# Designing a minibinder against a Flavobacterium DMP19 domain protein

The starting design is a 77-residue minibinder that lays its second and third strands, with nearby loops, across a largely helical surface of its target, the DNA mimic protein DMP19 C-terminal domain-containing protein from Flavobacterium. All structures and binding effects here are computed, not measured.

Target sequence: MKFDKIIVSESAFNSEDTNAILNSNIAVINLLREEGVSDEDIHPDSLISYYLDYYTSNINTDGFAKFVYHSQWTDDLNEILEEGFEKVGSQAHLDYFRMQTEKIDSLTRKEFDGFMNQEFGKSPVKQKIDDDTYFEIPEALVALNAQWLRNHPDLKVLSIEDMYAELEKFIGRKIER

Starting design: MKVIKEEGPPPKDLPFPLIKIGDKYYYARVNVFKGVIEVYGEESNNRYVIELDEDLSAEEALEILKEEIKEEQEEEE

The two are predicted to dock like this:
């Protein structure tokens, strides 16, 4: 049985900080994972929001190359991200991601393995795949992601105690406070 | 508000939000259940915790943690 809600705290929902609702959703996913819940039992749109923020944080920290290095460039994650760009309504971010996918696919196996097995920043591959046109895209993913969650039909805004109650009901046991 | 340094294992197989402090990478997460920000070193068993309250936004708390961690890095030289 999947957890079929996206729950966020009242304080996060009411915050003027755009990141607050995203962070609240991430905290729920982190708690579920720590309690042993597999991702396939977590709301899929909750996970999409999670991985969109993961993608954004990596690129904002040290470029697309860092996202590739840190994420290990898996088909499963890349599918989640493409679905995410579509769901938040950004063709521009989807197009950028597909362009970058073509660059990665053009690397020889030796080039790609060399990049992944060296200390980050040492491989010349970084220069091939870092592309600052990401920062020229006018719609910000953080804002689109947050707006998408706020308008999501499965979103529930709860007190911290009611969030625990929902998660405990799903897990079938108490969570240590 | 105080920054508390604790020992704890780094998060396992992490797709957590990433930040860079100096030339090292860290994972940051907001734990709304406990009302804190937790920061983990990518290759360190250290973690840093700061409490959130009405007077301290998550963004401000993270900047405090960044300064504390940067000072520790400089002391190691």
């Amino acid at each position: 049985m999947k957890f079929d809600k996206i729950i966020v705290s009242e304080s996060a929902f009411n915050s003027e900080d755009t990141n607050a609702i995203l962070n609240s959703n991430i905290a729920v996913i982190n708690l579920l994972r720590e309690e042993g819940v597999s991702d396939e039992d977590i709301h899929p749109d909750s996970l999409i929001s999670y991985y969109l923020d993961y993608y954004t944080s990596n690129i904002n920290t040290d470029g697309f190359a860092k996202f590739v290095y840190h994420s290990q460039w898996t088909d499963d994650l890349n599918e989640i991200l493409e679905e995410g760009f579509e769901k938040v309504g950004s063709q521009a971010h989807l197009d950028y991601f597909r362009m970058q996918t073509e660059k990665i696919d053009s690397l020889t196996r030796k080039e790609f393995d060399g990049f992944m097995n060296q200390e980050f920043g040492k491989s010349p591959v970084k220069q091939k795949i870092d592309d600052d046109t990401y920062f020229e895209i006018p719609e910000a993913l953080v804002a689109l992601n947050a707006q998408w969650l706020r308008n999501h039909p499965d979103l529930k805004v709860l007190s911290i105690e009611d969030m625990y109650a929902e998660l405990e009901k799903f897990i079938g046991r108490k969570i240590e406070r | 508000m105080k920054v508390i340094k604790e020992e704890g294992p780094p998060p396992k197989d992490l797709p957590f939000p990433l930040i860079k402090i100096g030339d090292k990478y860290y994972y940051a997460r907001v734990n709304v259940f406990k009302g804190v920000i937790e920061v983990y070193g990518e290759e360190s068993n250290n973690r840093y915790v700061i409490e959130l309250d009405e007077d301290l936004s998550a963004e401000e708390a993270l900047e405090i943690l960044k300064e504390e961690i940067k000072e520790e890095q400089e002391e190691e030289e």

Binder L18 hydrogen-bonds through the backbone to target S57 and T61. Nearby, binder K20 and Y25 engage target D62, and binder Y27 meets target H70. A binder loop sets V32 and F33 against a mostly nonpolar patch that includes target L31, I160 and Y164. Each mutant is compared with its parent, the best design so far, and mutations always refer to the binder.

1. Say we engineer L14K, V30L and N31G into the binder. Loop residue L14 grazes target Y54 and H70, while on strand 3, V30 rests on target N23 and N31 brushes target A27. Gain, loss, or no real change in binding? Prediction: a large loss. The mutant has no reliable placement on the target, so contacts cannot show which mutation is responsible. Glycine may loosen the strand leading to binder F33.

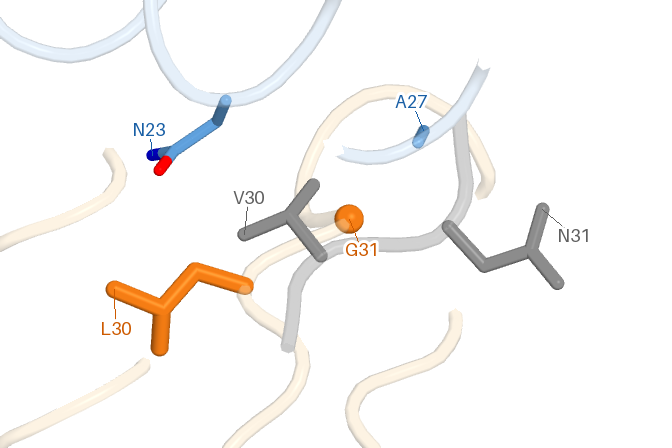
V30L and N31G, laid onto the parent's pose near target N23 and A27, with old side chains gray, new ones orange and target residues blue. Only one of the repeated predictions is pictured each time, with dashes for its possible hydrogen bonds; the text goes by what most predictions agree on, which may be fewer bonds.

2. Would you call G8V, L14I, P15I and G35N a gain or a loss? Of the original residues, only L14 reaches the target, and lightly. Prediction: seemingly a wash, so the parent stays. I14 lies against target N30 and E34, and I15 meets target Y50, Y51 and Y54, with a backbone hydrogen bond to Y50. These added contacts do not explain the flat result.

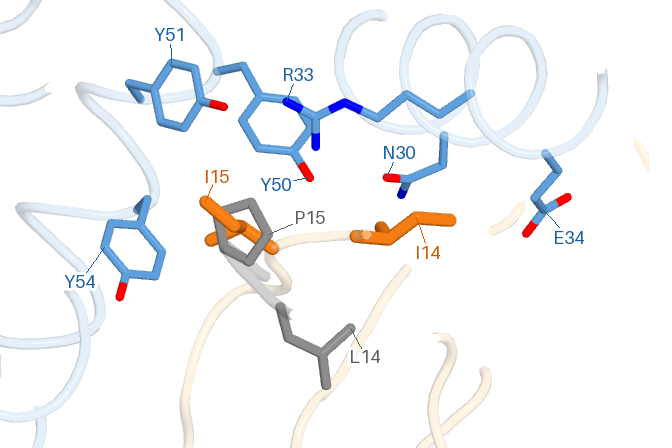
P15I and L14I with target N30, R33, E34, Y50, Y51 and Y54.

3. D13G, L14R and R29D: good idea or bad idea for binding? D13 has no stable partner and L14 only glancing ones, but R29, on strand 3, leans on target N30 and forms a salt bridge with target E34. Prediction: neither, as binding holds steady. D29 hydrogen-bonds to target N30, and R14 skims target R33. The salt bridge appears dispensable, though the other changes could mask its loss.

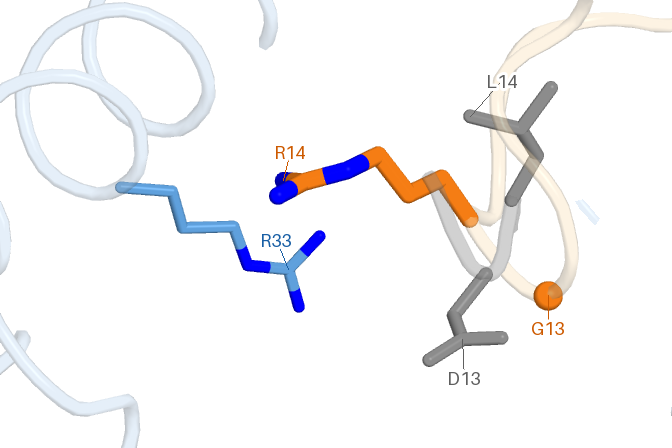
L14R and D13G with target R33.

4. True or false: F16S, I19N, Y27L and V32Y together favor binding? In the parent, F16 rests on target Y50, I19 grazes target T61, Y27 hydrogen-bonds to target H70, and V32 sits against target S24 and I160. Prediction: false; they strongly disfavor it. No dependable complex emerges. Removing aromatic contacts, making a strand position polar and crowding the loop could each contribute.

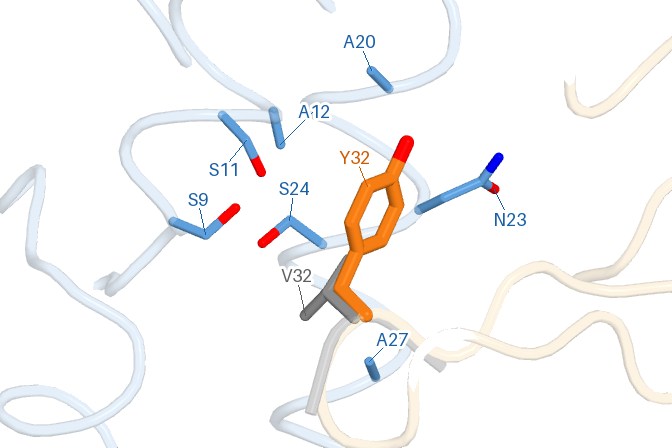
V32Y with target S9, A20, N23, S24 and A27.

5. Do P15I, L18R, V32I and F33N improve complementarity? P15 has no lasting contact, L18 holds strand 2 against target S57 and T61, V32 meets target S24 and I160, and F33 nestles among target A27, V28, L31, M163, Y164 and L167. Prediction: no, binding worsens sharply. The binder cannot be placed with confidence. Putting charged or polar groups at the well-packed positions 18 and 33 is a plausible cause.

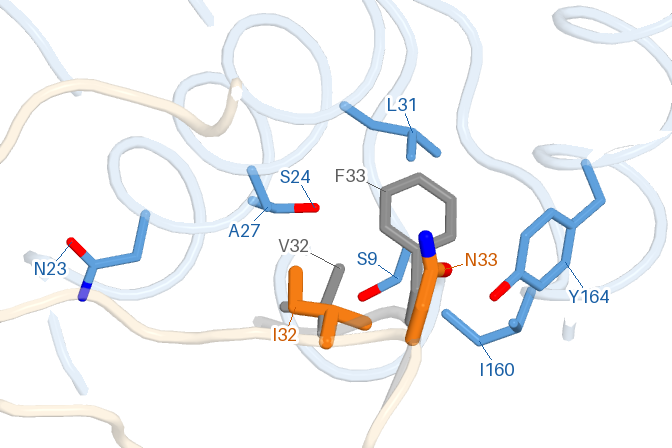
F33N and V32I, laid onto the parent's pose near target S24, A27, L31, I160 and Y164.

6. Say we introduce P17R alone, replacing a strand 2 proline that only just reaches target D53 and S57. Gain, loss, or no real change? Prediction: no real change, and it is not kept. R17 forms a salt bridge with target D53, hydrogen-bonds to target N23 and lies along target S57. The cost of ordering arginine and stripping away its water may cancel those gains.

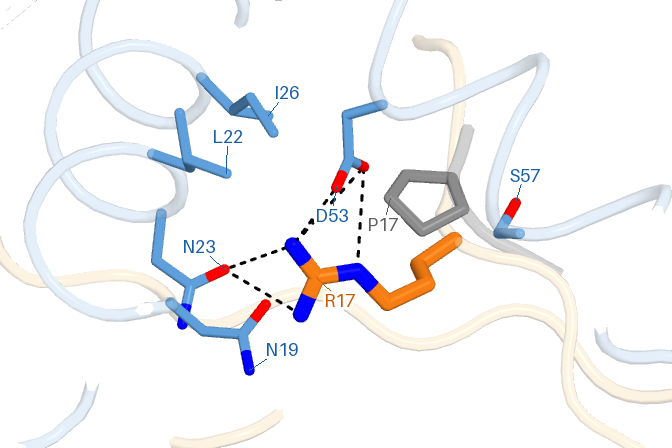
P17R with target N19, N23, D53 and S57.

7. In your view, are I19N, Y27L, R29T and V32S a gain or a loss? I19 brushes target T61, Y27 engages target H70, R29 pairs with target E34, and V32 touches target S24 and I160. Prediction: seemingly a heavy loss. No convincing bound arrangement appears. I19N and Y27L also occur in mutant 4, which casts suspicion on them without isolating either.

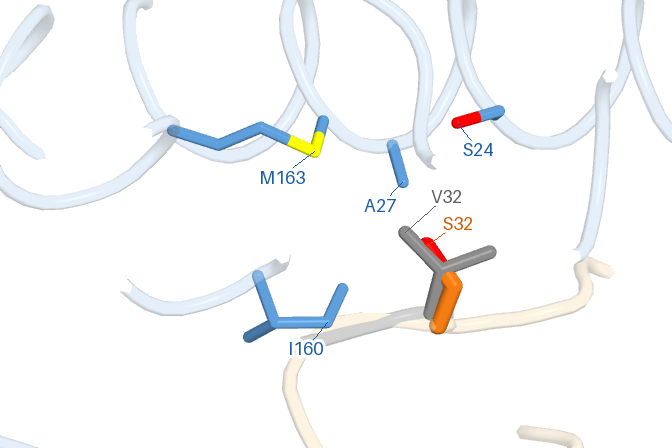
V32S with target S24, A27, I160 and M163.

8. I19V, K20L and N31M: good idea or bad idea? I19 and N31 lightly touch target T61 and A27, respectively, while K20, on strand 2, makes a salt bridge with target D62. Prediction: bad idea; binding drops steeply. The mutant's position on the target is uncertain. Leucine cannot preserve the charge pair, a possible reason that remains entangled with the other mutations.

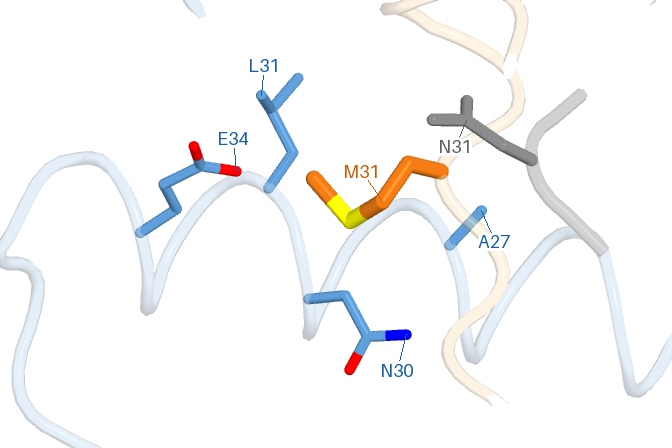
N31M with target A27, N30, L31 and E34.

9. True or false: P15V, V30F and F33L favor binding relative to the parent? P15 has no regular partner, V30 rests on target N23, and F33 covers the nonpolar patch. Prediction: false; they disfavor it. V15 reaches target Y50, Y51 and Y54, and F30 stays on target N23. L33 keeps much of the patch and adds a backbone hydrogen bond to target Y164, but gives up target A27 and L167, while binder V32 loses target I160. Thinner coverage here may outweigh the additions.

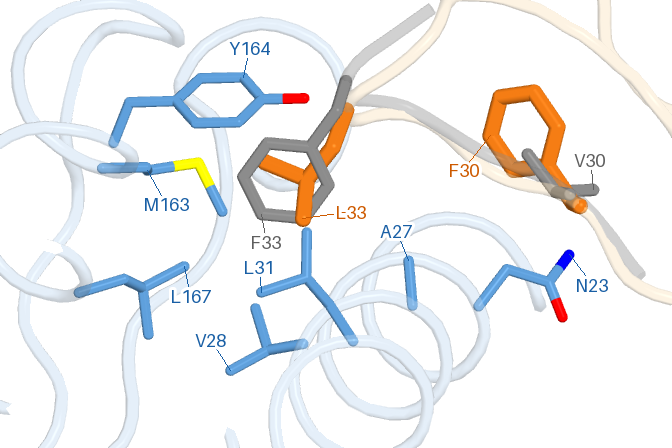
F33L and V30F with target N23, A27, V28, L31, M163, Y164 and L167.

10. Do P17V, V32R and F33M improve the fit? P17 skims target D53 and S57, whereas V32 and F33 press into the patch around target I160 and Y164. Prediction: no, binding is far worse. There is no trustworthy complex to inspect. A buried charge at 32, or a flexible chain replacing the ring at 33, may suit this greasy surface poorly.

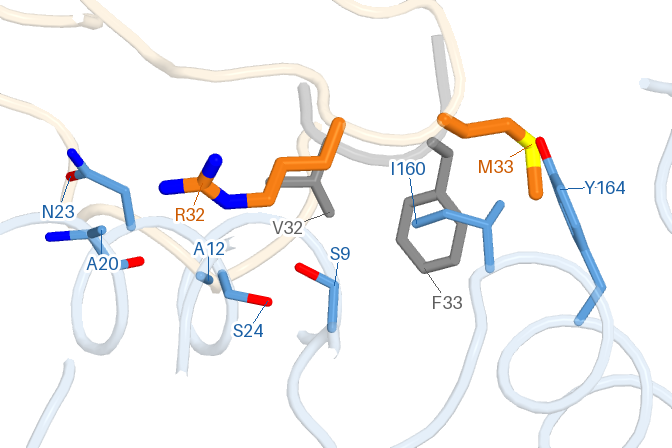
F33M and V32R, laid onto the parent's pose near target N23, S24, I160 and Y164.

11. Say we make only I19F, at a strand 2 position that scarcely contacts target T61. Gain, loss, or no real change? Prediction: a large loss. The binder no longer docks convincingly, which so slight a contact does not explain. Mutants carrying asparagine or valine here, among other mutations, also fare very poorly, so isoleucine's particular shape may support the binder's own fold.

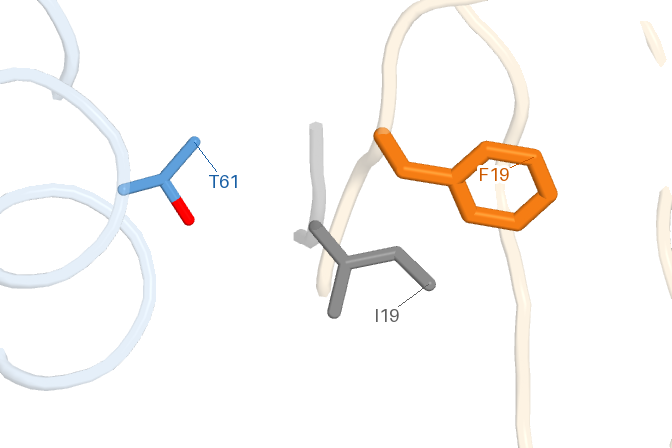
I19F with target T61.

12. Would you judge R29Y a gain or a loss? The arginine lies against target N30 and pairs with target E34. Prediction: seemingly neither, and the parent stays. Y29 settles on target A27 and N30, and binder L14 picks up target R33. As in mutant 3, other contacts seem able to stand in for the salt bridge.

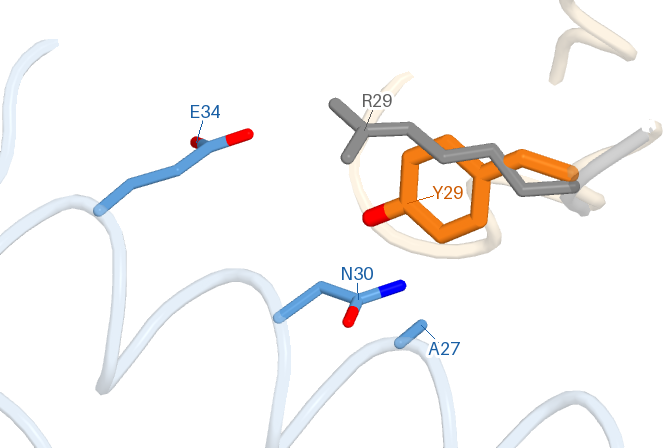
R29Y with target A27, N30 and E34.

13. D13N, L14Q and P17R: good idea or bad idea? D13 has no consistent contact, L14 grazes target Y54 and H70, and P17 brushes target D53 and S57. Prediction: good idea, affinity rises, and this mutant becomes the parent. N13 makes a backbone hydrogen bond to target R33, Q14 hydrogen-bonds to the backbone of target N30, and R17 again engages target N23, D53 and S57. Since P17R alone is neutral, the loop amides probably contribute, independently or together with the arginine.

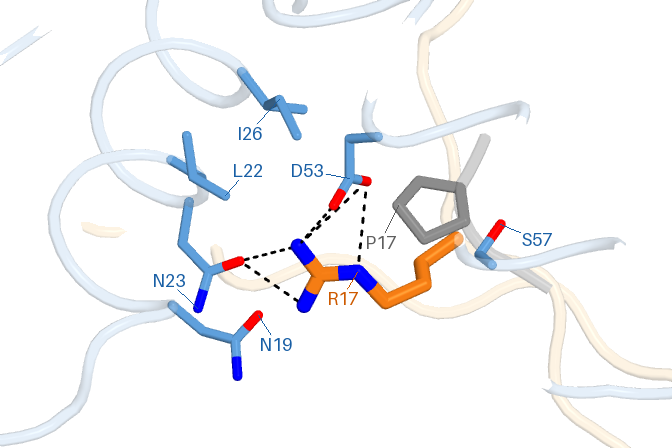
P17R with target N19, L22, N23, I26, D53 and S57.

14. True or false: P15M favors binding? In the new parent, P15 is tucked against target I26, I29, N30, R33 and Y50. Prediction: true, and the mutation is carried forward. M15 contacts target I29, R33 and Y50, with a backbone hydrogen bond to target N30, and binder F16 gains one to target Y50. Methionine offers a pliable nonpolar chain and the backbone NH that proline lacks. These may outweigh the costs: binder N13 loses its bond to target R33, binder Y27 leaves target H70, and binder E59 nears the like-charged target D17.

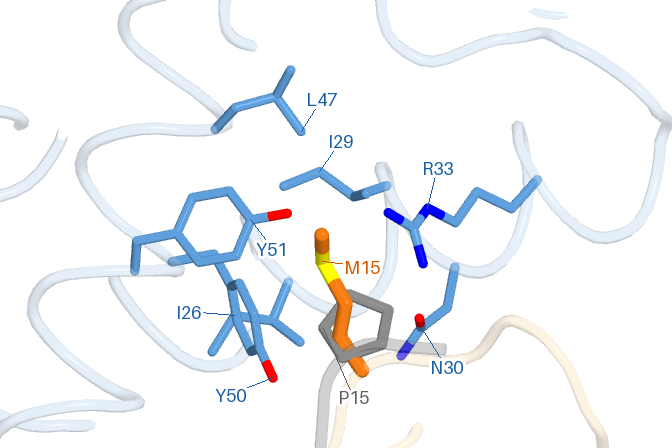
P15M with target I26, I29, N30, R33 and Y50.

15. Does V32I improve complementarity where the loop valine meets target S24 and I160? Prediction: no, binding is essentially unchanged, and the parent stays. I32 keeps those partners and adds target A27 and M163, but binder F33 loses target L167. The extra carbon may simply redistribute packing within the patch.

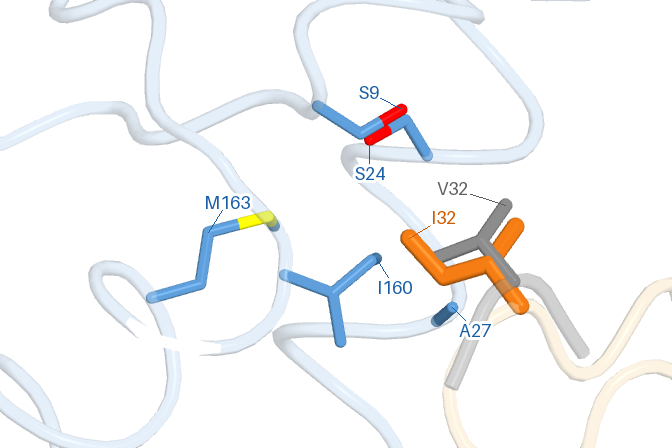
V32I with target S9, S24, A27, I160 and M163.

16. Say we combine R29Y, V32I, E60K and E77Q. R29 now only grazes target N30, V32 meets target S24 and I160, and neither helical E60 nor terminal E77 has a stable target contact. Gain, loss, or no real change? Prediction: a gain, making this the parent. Y29 spreads over target I26, A27 and N30, and I32 touches target S24, A27 and I160. Binder M15 trades target I29 and R33 for Y51, and binder N13 bonds to the backbone of target R33. R29Y and V32I are each neutral alone, though in different parents. They may cooperate, or the reduced negative charge may suit this acidic target.

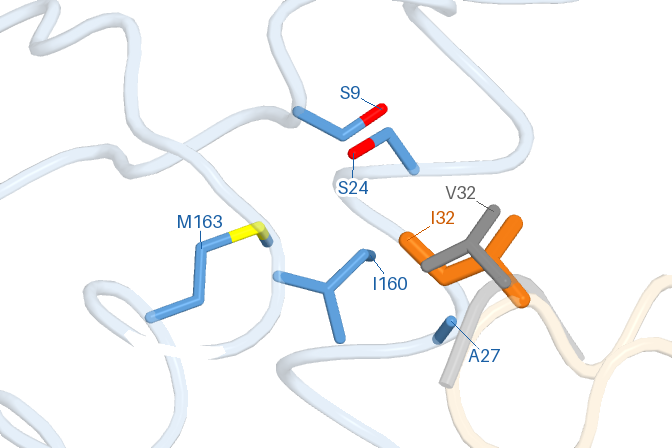
V32I beside target S24, A27, I160 and M163.

17. Would you expect a gain or a loss from M15I? The methionine lies against target Y50, Y51 and Y54, with backbone hydrogen bonds to target N30 and Y50. Prediction: seemingly a severe loss. The binder sits differently, and I15 has no lasting hold on the target. Isoleucine is tolerated here in mutant 2, so context appears to matter: branching next to the backbone may be awkward for the remodelled loop.

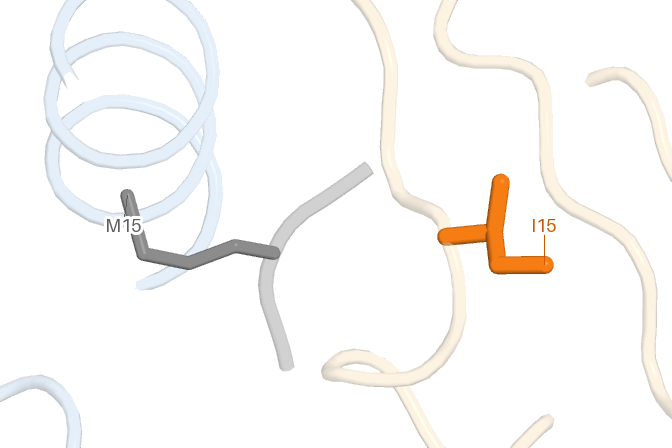
M15I, with the parent laid onto the mutant's pose and no target residue near enough to draw.

18. M1G: good idea or bad idea, at a terminal residue with no persistent target contact? Prediction: neither, really; binding holds steady and the parent stays. G1 also has no partner. Binder residues 14 to 16 exchange some contacts around target N30 and Y50, perhaps reflecting similarly favorable arrangements of that loop.

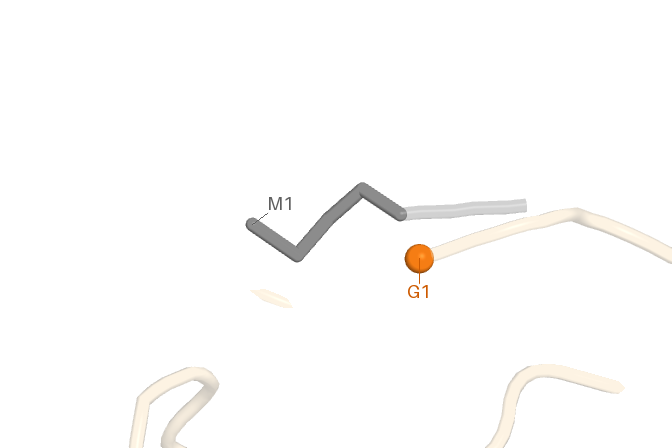
M1G, with no target residue near enough to draw.

The best design overall is mutant 16, which carries D13N, L14Q, P15M, P17R, R29Y, V32I, E60K and E77Q. It is predicted to bind far better than the starting design, and its interface is modelled with confidence.

Final design: MKVIKEEGPPPKNQMFRLIKIGDKYYYAYVNIFKGVIEVYGEESNNRYVIELDEDLSAEKALEILKEEIKEEQEEEQ

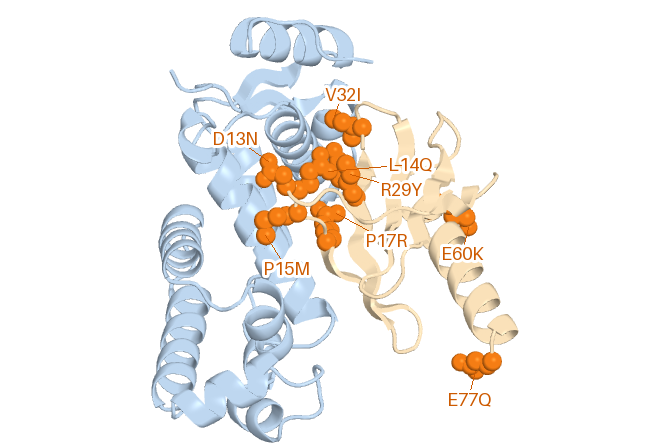
The final complex, with the target pale blue, the binder pale orange and side chains that differ from the start as orange spheres.

The predictions favor a binder that keeps its original anchors. These are an aromatic F33 on the patch around target L31 and Y164, valine or isoleucine beside it at 32, and nonpolar L18 with its backbone bonds to target S57 and T61. Positive K20 and aromatic Y25 serve target D62, and binder Y27 meets target H70 in the final model. The favored additions are amides at binder 13 and 14 near target R33 and N30, methionine at 15 against the target's tyrosines, and arginine at 17 facing target D53. Tyrosine at binder 29 fits along the helix bearing target A27 and N30, though like R17 it accompanies a gain only in combination.

The clearest changes to avoid are I19F and, in the remodelled loop, M15I. Combined mutants also argue, less directly, against replacing binder F33, making 18 or 32 polar or charged, altering 30 or 31, and removing K20 or Y27. Added contacts alone often leave predicted binding unchanged, so each is best judged by what its neighbors keep or lose.